# Shaping a minibinder against a DUF4258 protein

How can a small helical protein cover a surface that is part oily and part charged? This site on a DUF4258 domain-containing protein from Gammaproteobacteria sets nonpolar strand residues beside an arginine-rich helix and polar loops. A partner must bury the former without stranding the charges around them. All structures and binding effects described here come from calculation, not experiment.

Target sequence: MHISKHAQVRMQQRAISTRTLNILNQYGRKVHDGHKGIIVFLDKKAKDRIRMDLPKQEYLKIERKLDVYCVESDGQIITVGHRYKPVHH

Starting binder, 90 residues: SEIERLKAEAEVEYVAELKKMGLSEDKLNLAISFLKNVMDNGELHLIREGREELELNDKQSDIWADAVDIVINVLIREPEIREEEAKAAQ

In silico complex, binder last:
């Protein structure tokens, strides 16, 4: 897994661990941009699979950390961030 | 449509975020254009290339990432809305 320096800084700023990125890689839904870009995130089906695949105690440790995404371009993670409920003004 | 409204509202939000950078008018317009291309055309490579071309300092890069979050959340939400609309039409 190739992670850019910017993405590493974002992981620190946003408290997103490498374990969370591994979960994204294993279970994440991919949205392709038609080039070499991919958005990876955990939809409901992915979260349900994680819940079924992990021991209950392990799932409880991570369940509130699953609203994340990463962006891959040309085989490198170029940014990471959080999914959030839109609040518009 | 719901997707058109979502993107229009997101554009207002990410432009407001980008304005916090204190960029020149020309650089601000370029930043807006990079993220509009990402949102409308899915050119995700522009997230990295735009950050590099704008030569952002650390504080500006933080703001850029916040603006990117807005755009990526639209791109994540869009297929969900389309799936919901397709299911409702059955």
């Amino acid at each position: 897994m190739h992670i850019s320096k910017h993405a590493q800084v974002r992981m620190q700023q946003r408290a997103i661990s490498t374990r969370t990125l591994n979960i994204l890689n294993q279970y994440g839904r991919k949205v392709h941009d038609g080039h070499k870009g991919i958005i990876v995130f955990l939809d409901k089906k992915a979260k349900d699979r994680i819940r079924m695949d992990l021991p209950k105690q392990e799932y409880l440790k991570i369940e509130r950390k699953l609203d994340v995404y990463c962006v891959e371009s040309d085989g490198q993670i170029i940014t990471v961030g959080h999914r959030y409920k839109p609040v518009h003004h | 449509s719901e997707i058109e409204r979502l993107k229009a509202e997101a554009e207002v939000e990410y432009v407001a975020e980008l304005k916090k950078m204190g960029l020149s008018e020309d650089k601000l317009n370029l930043a807006i254009s990079f993220l509009k291309n990402v949102m409308d055309n899915g050119e995700l490579h522009l997230i990295r290339e735009g950050r590099e071309e704008l030569e952002l300092n650390d504080k500006q890069s933080d703001i850029w990432a916040d603006a990117v979050d807005i755009v990526i959340n639209v791109l994540i939400r869009e297929p969900e809305i389309r799936e919901e609309e397709a299911k409702a039409a059955q």

The binder initially engaged the site through helices 3 and 4. Its L44, I47, I72 and I76 covered a patch formed by target I39, F41, Y69, V71 and I78, while its D62, D66 and D69 paired with target R10 and R14. Each variant was compared with the baseline, the best design up to that point.

## I47→A and D69→A

Binder I47, in helix 3, rested on target V71 and I78. Binder D69, in helix 4, formed a salt bridge with target R14 and a hydrogen bond with target Y69. Shortening both to alanine was predicted to be deleterious. A47 had no lasting contact, and A69 only grazed target Y69 and Y84. Lost nonpolar burial, lost polar pairing or both could account for this.

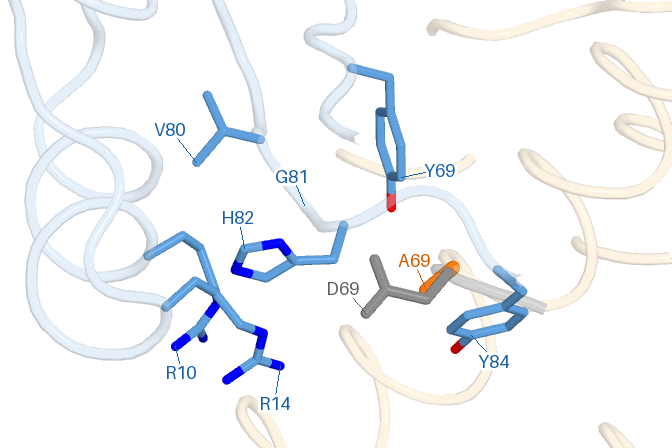
D69→A near target R10, R14 and Y69, with the old side chain gray, the new one orange and target residues blue. Here and below, any dashes link polar atoms that lie close in one sampled model; some don't hold up in repeat predictions, and the text doesn't count them.

## E13→R, E43→Y and V68→R

Binder E13, in helix 1, had no persistent target contact. Loop residue E43 brushed target D33 and H35, and V68 in helix 4 brushed target Y69 and T79. The predicted effect was strongly negative. R13 and Y43 made only faint contacts. R68 hydrogen-bonded to target Y69, T79 and the V80 backbone, but brought its positive charge close to R10 and R14. Repulsion plausibly contributed, as did lost packing against target V71 and I78.

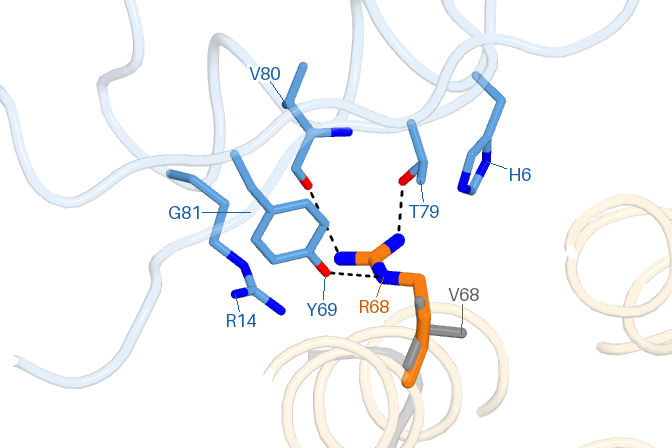
V68→R with target R14, Y69, T79 and V80.

## R51→Y

Binder R51, in helix 3, lay against target H6. Tyrosine here was predicted to boost binding, and the variant became the baseline. Y51 kept the histidine contact, while binder I47 gained one with target T79. An uncharged side chain may be a better neighbor for H6, which lies near the positive R10.

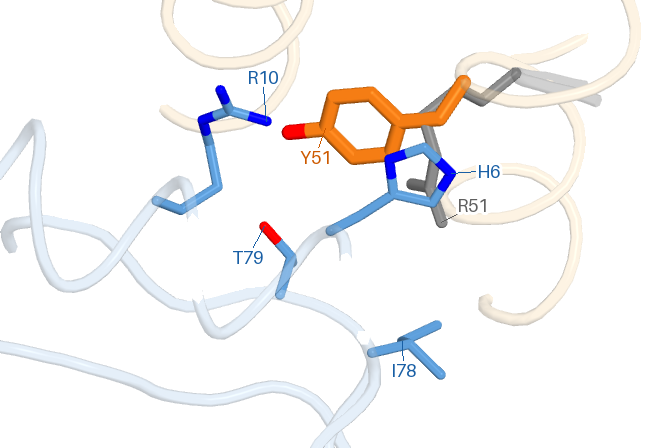
R51→Y with target H6, R10, I78 and T79.

## G42→N and E52→L

Binder G42, in a loop, skimmed target D33 and H35, whereas E52 in helix 3 had no stable partner on the target. This variant underperformed in silico. N42 leaned on D33 and L52 stayed unengaged, but binder I47 lost target T79 and binder D62 lost a salt bridge to R14. Glycine permits unusual backbone angles, so replacing it may have strained the loop, although E52→L could also be responsible.

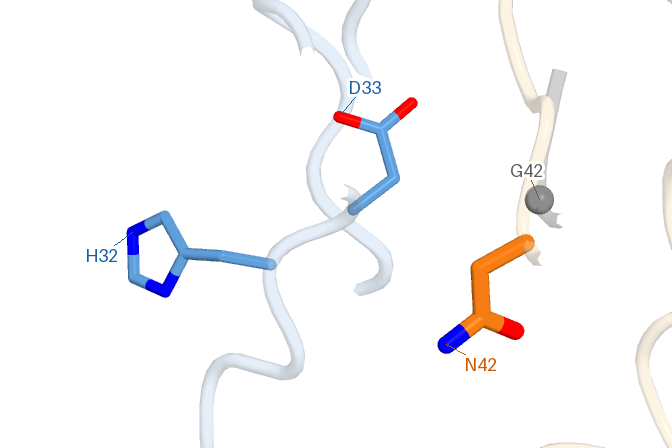
G42→N beside target H32 and D33.

## I76→L and R77→Q

In helix 4, binder I76 contacted target I39, F41, Y69 and R83, while R77 made no regular contact. The pair was predicted to be neutral and was not retained. L76 kept all those partners except I39, and Q77 lightly met target Y84 and P86. Elsewhere, new polar contacts, including a bridge from binder R48 to target D74, may have balanced losses at binder I47 and D62.

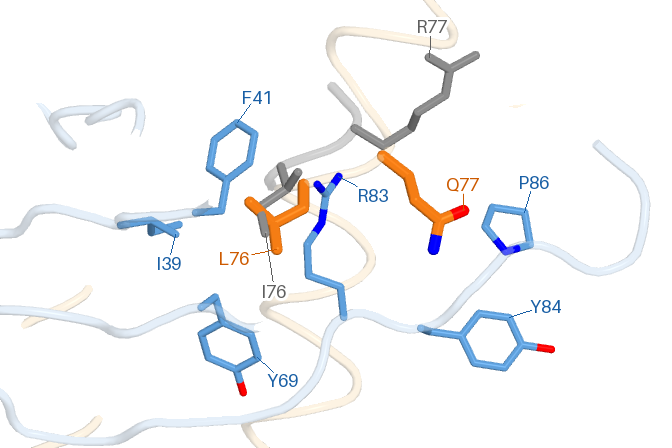
I76→L and R77→Q among target I39, F41, Y69, R83 and Y84.

## E43→L and A65→G

Binder E43 sat at the edge of target D33 and H35, and A65 in helix 4 pressed against target R10. The result was a predicted gain, and both mutations entered the baseline. L43 settled against H35, while G65 hardly reached R10. Exchanging an acid near D33 for a nonpolar side chain is an appealing explanation, but neither mutation was tested alone.

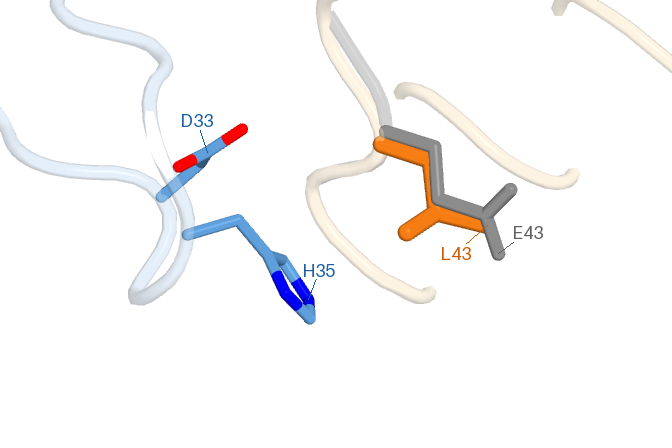
E43→L next to target D33 and H35.

## N73→D and I76→W

In this baseline, binder N73 in helix 4 touched target R83, and I76 covered target I39, F41, Y69 and R83. The combination was predicted to diminish binding. D73 formed a salt bridge with R83 and met Y84, while W76 reached target D67 and V68 but left I39. The added contacts evidently did not suffice, perhaps because the bulky ring fitted poorly or the new charge was costly to desolvate.

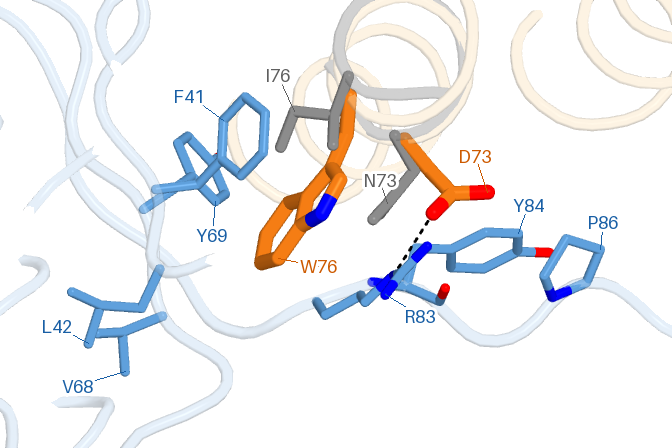
N73→D and I76→W with target F41, V68, Y69, R83 and Y84.

## L44→F and I72→W

Binder L44, in helix 3, nestled among target D33, G37, I38, I39 and V71, with a backbone hydrogen bond to D33. Binder I72, in helix 4, met target I39, Y69 and V71. Introducing both aromatics brought a large predicted loss. The binder shifted, neither ring reached V71, and binder I47 lost target I78 and T79. Together, the rings were probably too large for the original fit.

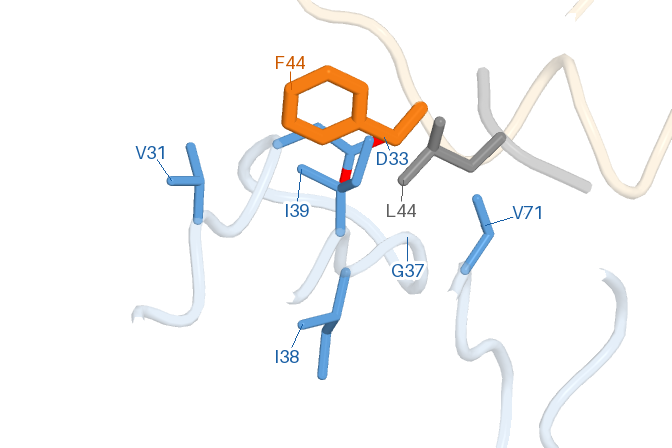
L44→F amid target V31, D33, G37, I38, I39 and V71.

## L75→I

Binder L75, in helix 4, touched target I39. Switching to its isomer had essentially no predicted effect, so the baseline stood. I75 preserved the contact, although binder E83 lost its salt bridge with target R29. The exact branching here seemed to matter little.

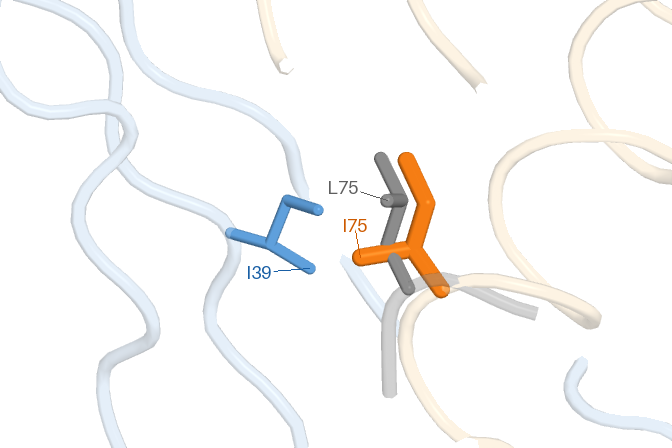
L75→I against target I39.

## Y51→I and G65→L

Binder Y51 rested against target H6, and G65 scarcely met target R10. The variant ran level with the baseline in silico and was set aside. I51 maintained the H6 contact and L65 lay along R10, while binder I47 lost target V71 and T79. Position 51 may not need a ring, though compensation from L65 cannot be excluded.

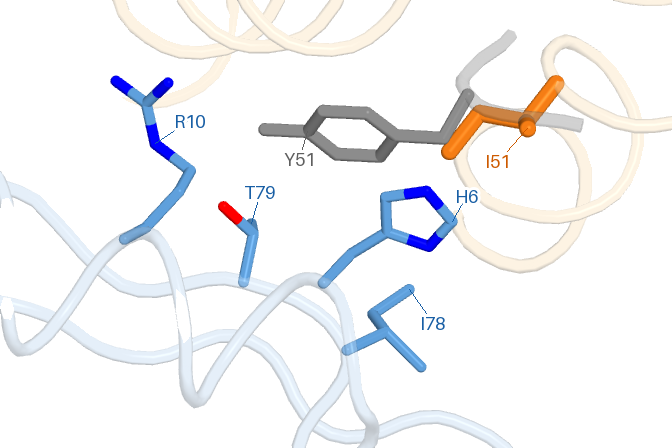
Y51→I with target H6, R10, I78 and T79.

## I47→E, I72→Y and E80→M

Binder I47 contacted target V71, I78 and T79, and I72 contacted target I39, Y69 and V71. Binder E80, in helix 4, only skirted target F41 and R83. The predicted effect was neutral, leaving the baseline unchanged. In a shifted pose, E47 bridged to target R10 and hydrogen-bonded to H6 and T79. Y72 lost V71, while M80 covered target R29, V31 and F41. These new interactions may have offset the lost packing.

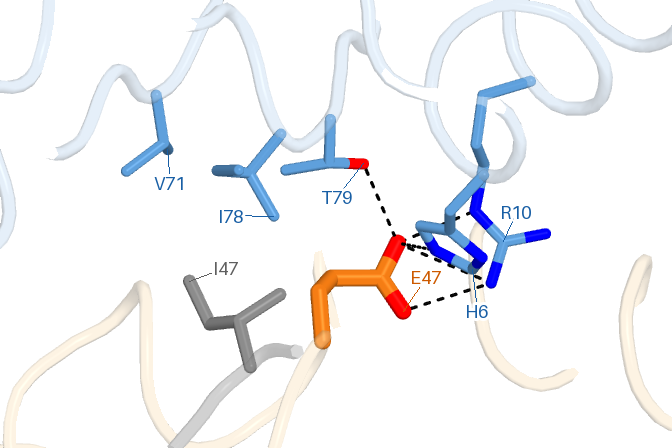
I47→E with target H6, R10, V71, I78 and T79.

## L44→E and D66→E

Binder L44 occupied the space between target D33, I39 and V71, while D66 in helix 4 paired with target R14. Glutamate at both positions was predicted to be deleterious. E66 kept the salt bridge, but the binder moved, and E44 hydrogen-bonded to target S73, close to the like charge of D74. Putting an acid in place of a well-enclosed leucine was the likelier cause.

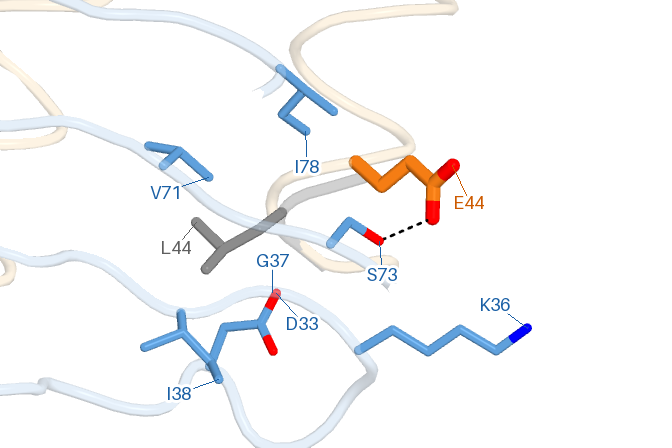
L44→E with target D33, V71, S73 and I78.

## D66→H and I72→F

Binder D66 formed a salt bridge to target R14, and I72 sat on target I39, Y69 and V71. This variant underperformed badly in silico. H66 offered R14 a hydrogen bond and packing instead of an opposite charge. F72 kept its partners, but binder L44 lost its bond to target D33 and binder I47 lost V71. Weaker charge pairing and crowding may both have contributed, though the earlier Y72 variant suggests that a ring can sometimes be accommodated.

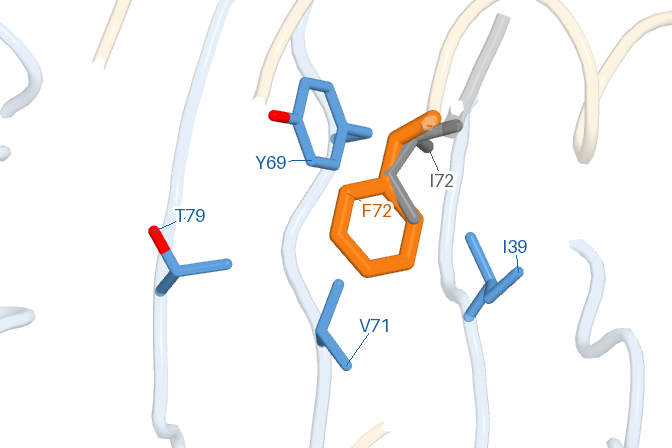
I72→F with target I39, Y69, V71 and T79.

## R48→K, P79→A and E83→Q

Binder R48, in helix 3, lay on target I78. In helix 4, P79 glanced off target R29 and E83 formed a salt bridge with it. The predicted effect was positive, and all three mutations joined the baseline. K48 kept I78 and added a hydrogen bond to target Q76. Both Q83 and the A79 backbone hydrogen-bonded to R29. Removing proline may also have steadied the helix, but the individual contributions were not separated.

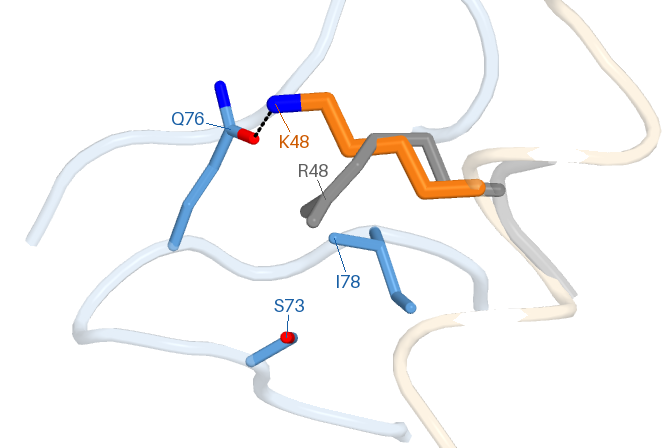
R48→K with target S73, Q76 and I78.

## D62→E, G65→L and L75→R

Along helix 4, binder D62 made slight contact with target R10 and Q13, G65 grazed R10, and L75 met target I39. There was no clear predicted gain or loss, and the baseline was kept. E62 bridged to R10 and hydrogen-bonded to Q13, L65 contacted R10, and R75 still touched I39. Binder D69, however, lost its bridge to R10, and binder I47 lost some packing, suggesting that contacts had merely been traded.

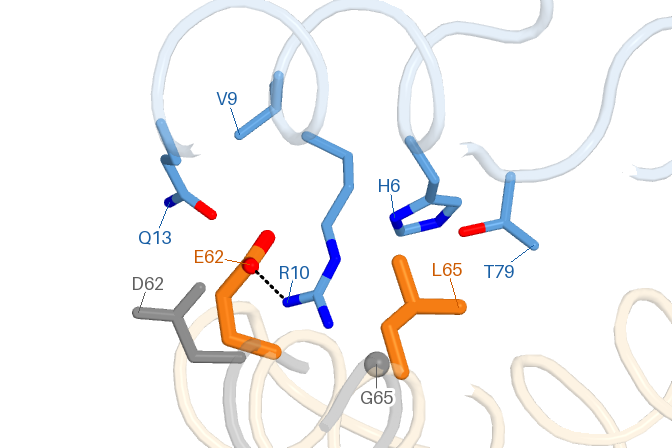
D62→E and G65→L with target H6, R10 and Q13.

## A16→K, D62→Q and Q83→E

Binder A16, in helix 1, had no lasting target contact, D62 lightly touched target R10 and Q13, and Q83 hydrogen-bonded to target R29. These mutations were predicted to be neutral and were not adopted. K16 remained unengaged, Q62 rested on Q13, and binder D69 gained a bridge to R14. E83 restored the bridge to R29 but approached target D43, where repulsion may have canceled the benefit.

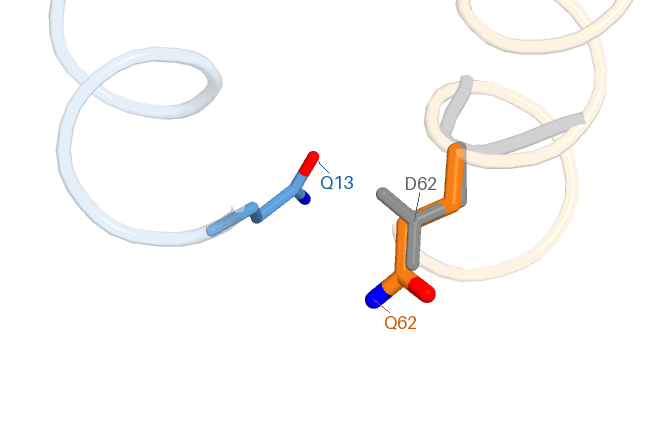
D62→Q beside target Q13.

## L44→E, K48→A and N73→Q

Binder L44 held its nonpolar contacts beside target D33, and K48 engaged target Q76 and I78. Binder N73 contacted target R83 and Y84 and hydrogen-bonded to the backbones of H82 and Y84. Replacing all three gave a predicted loss. The binder shifted, leaving E44 near the negative D33, A48 without a partner and Q73 with only faint contacts. Each change removed interactions, so the cost may have been shared.

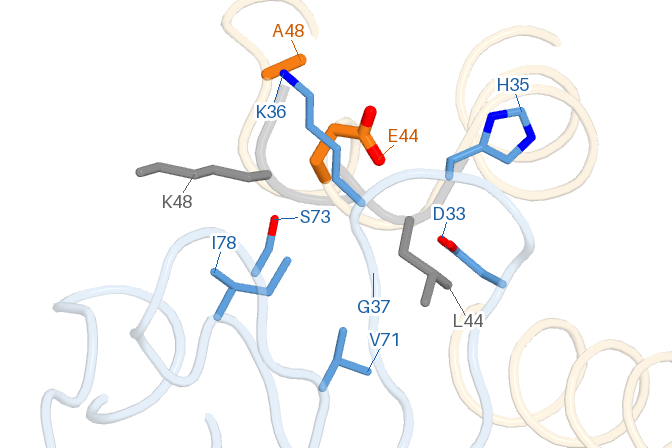
L44→E and K48→A with target D33, K36, V71 and I78.

## What this target wants from a binder

The best design carried E43→L, R48→K, R51→Y, A65→G, P79→A and E83→Q. It far outperformed the starting binder in silico, with a confidently predicted interface.

Final sequence: SEIERLKAEAEVEYVAELKKMGLSEDKLNLAISFLKNVMDNGLLHLIKEGYEELELNDKQSDIWGDAVDIVINVLIREAEIRQEEAKAAQ

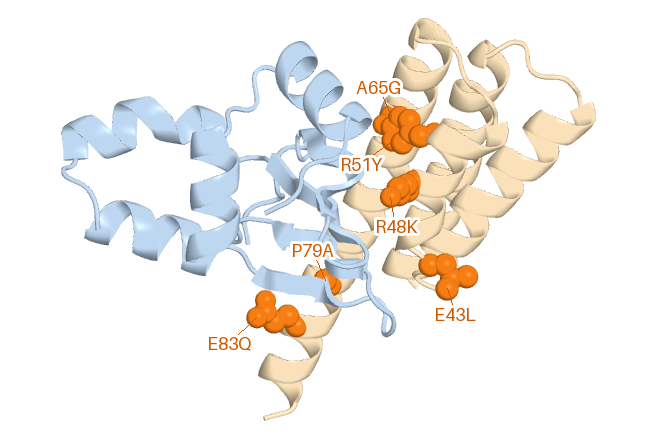
The final complex, with the target pale blue, the binder pale orange and side chains that differ from the start as orange spheres.

The predictions favor medium-sized aliphatic side chains at binder 44, 47, 72 and 76, covering target I39, F41, Y69, V71 and I78. Leucine at 76 was tolerated in combination, as was glutamate at 47 in a shifted pose. They also favor acids at binder 66 and 69, facing target R10 and R14, and asparagine at 73 to meet the target backbone.

Around this center, the modeled preference is for tyrosine or perhaps isoleucine at binder 51, against target H6. Leucine at 43 and lysine at 48 belonged to favorable combinations, as did alanine at 79 with a hydrogen-bonding residue at 83, near target R29. Binder positions 62, 65 and 75 appeared more permissive.

The predictions argue against an acid at binder 44, a positive charge at 68, simultaneous truncation of 47 and 69, and, in most combinations tried, large aromatics at 44, 72 or 76. Because those changes came in groups, the warnings apply most firmly to the combinations themselves.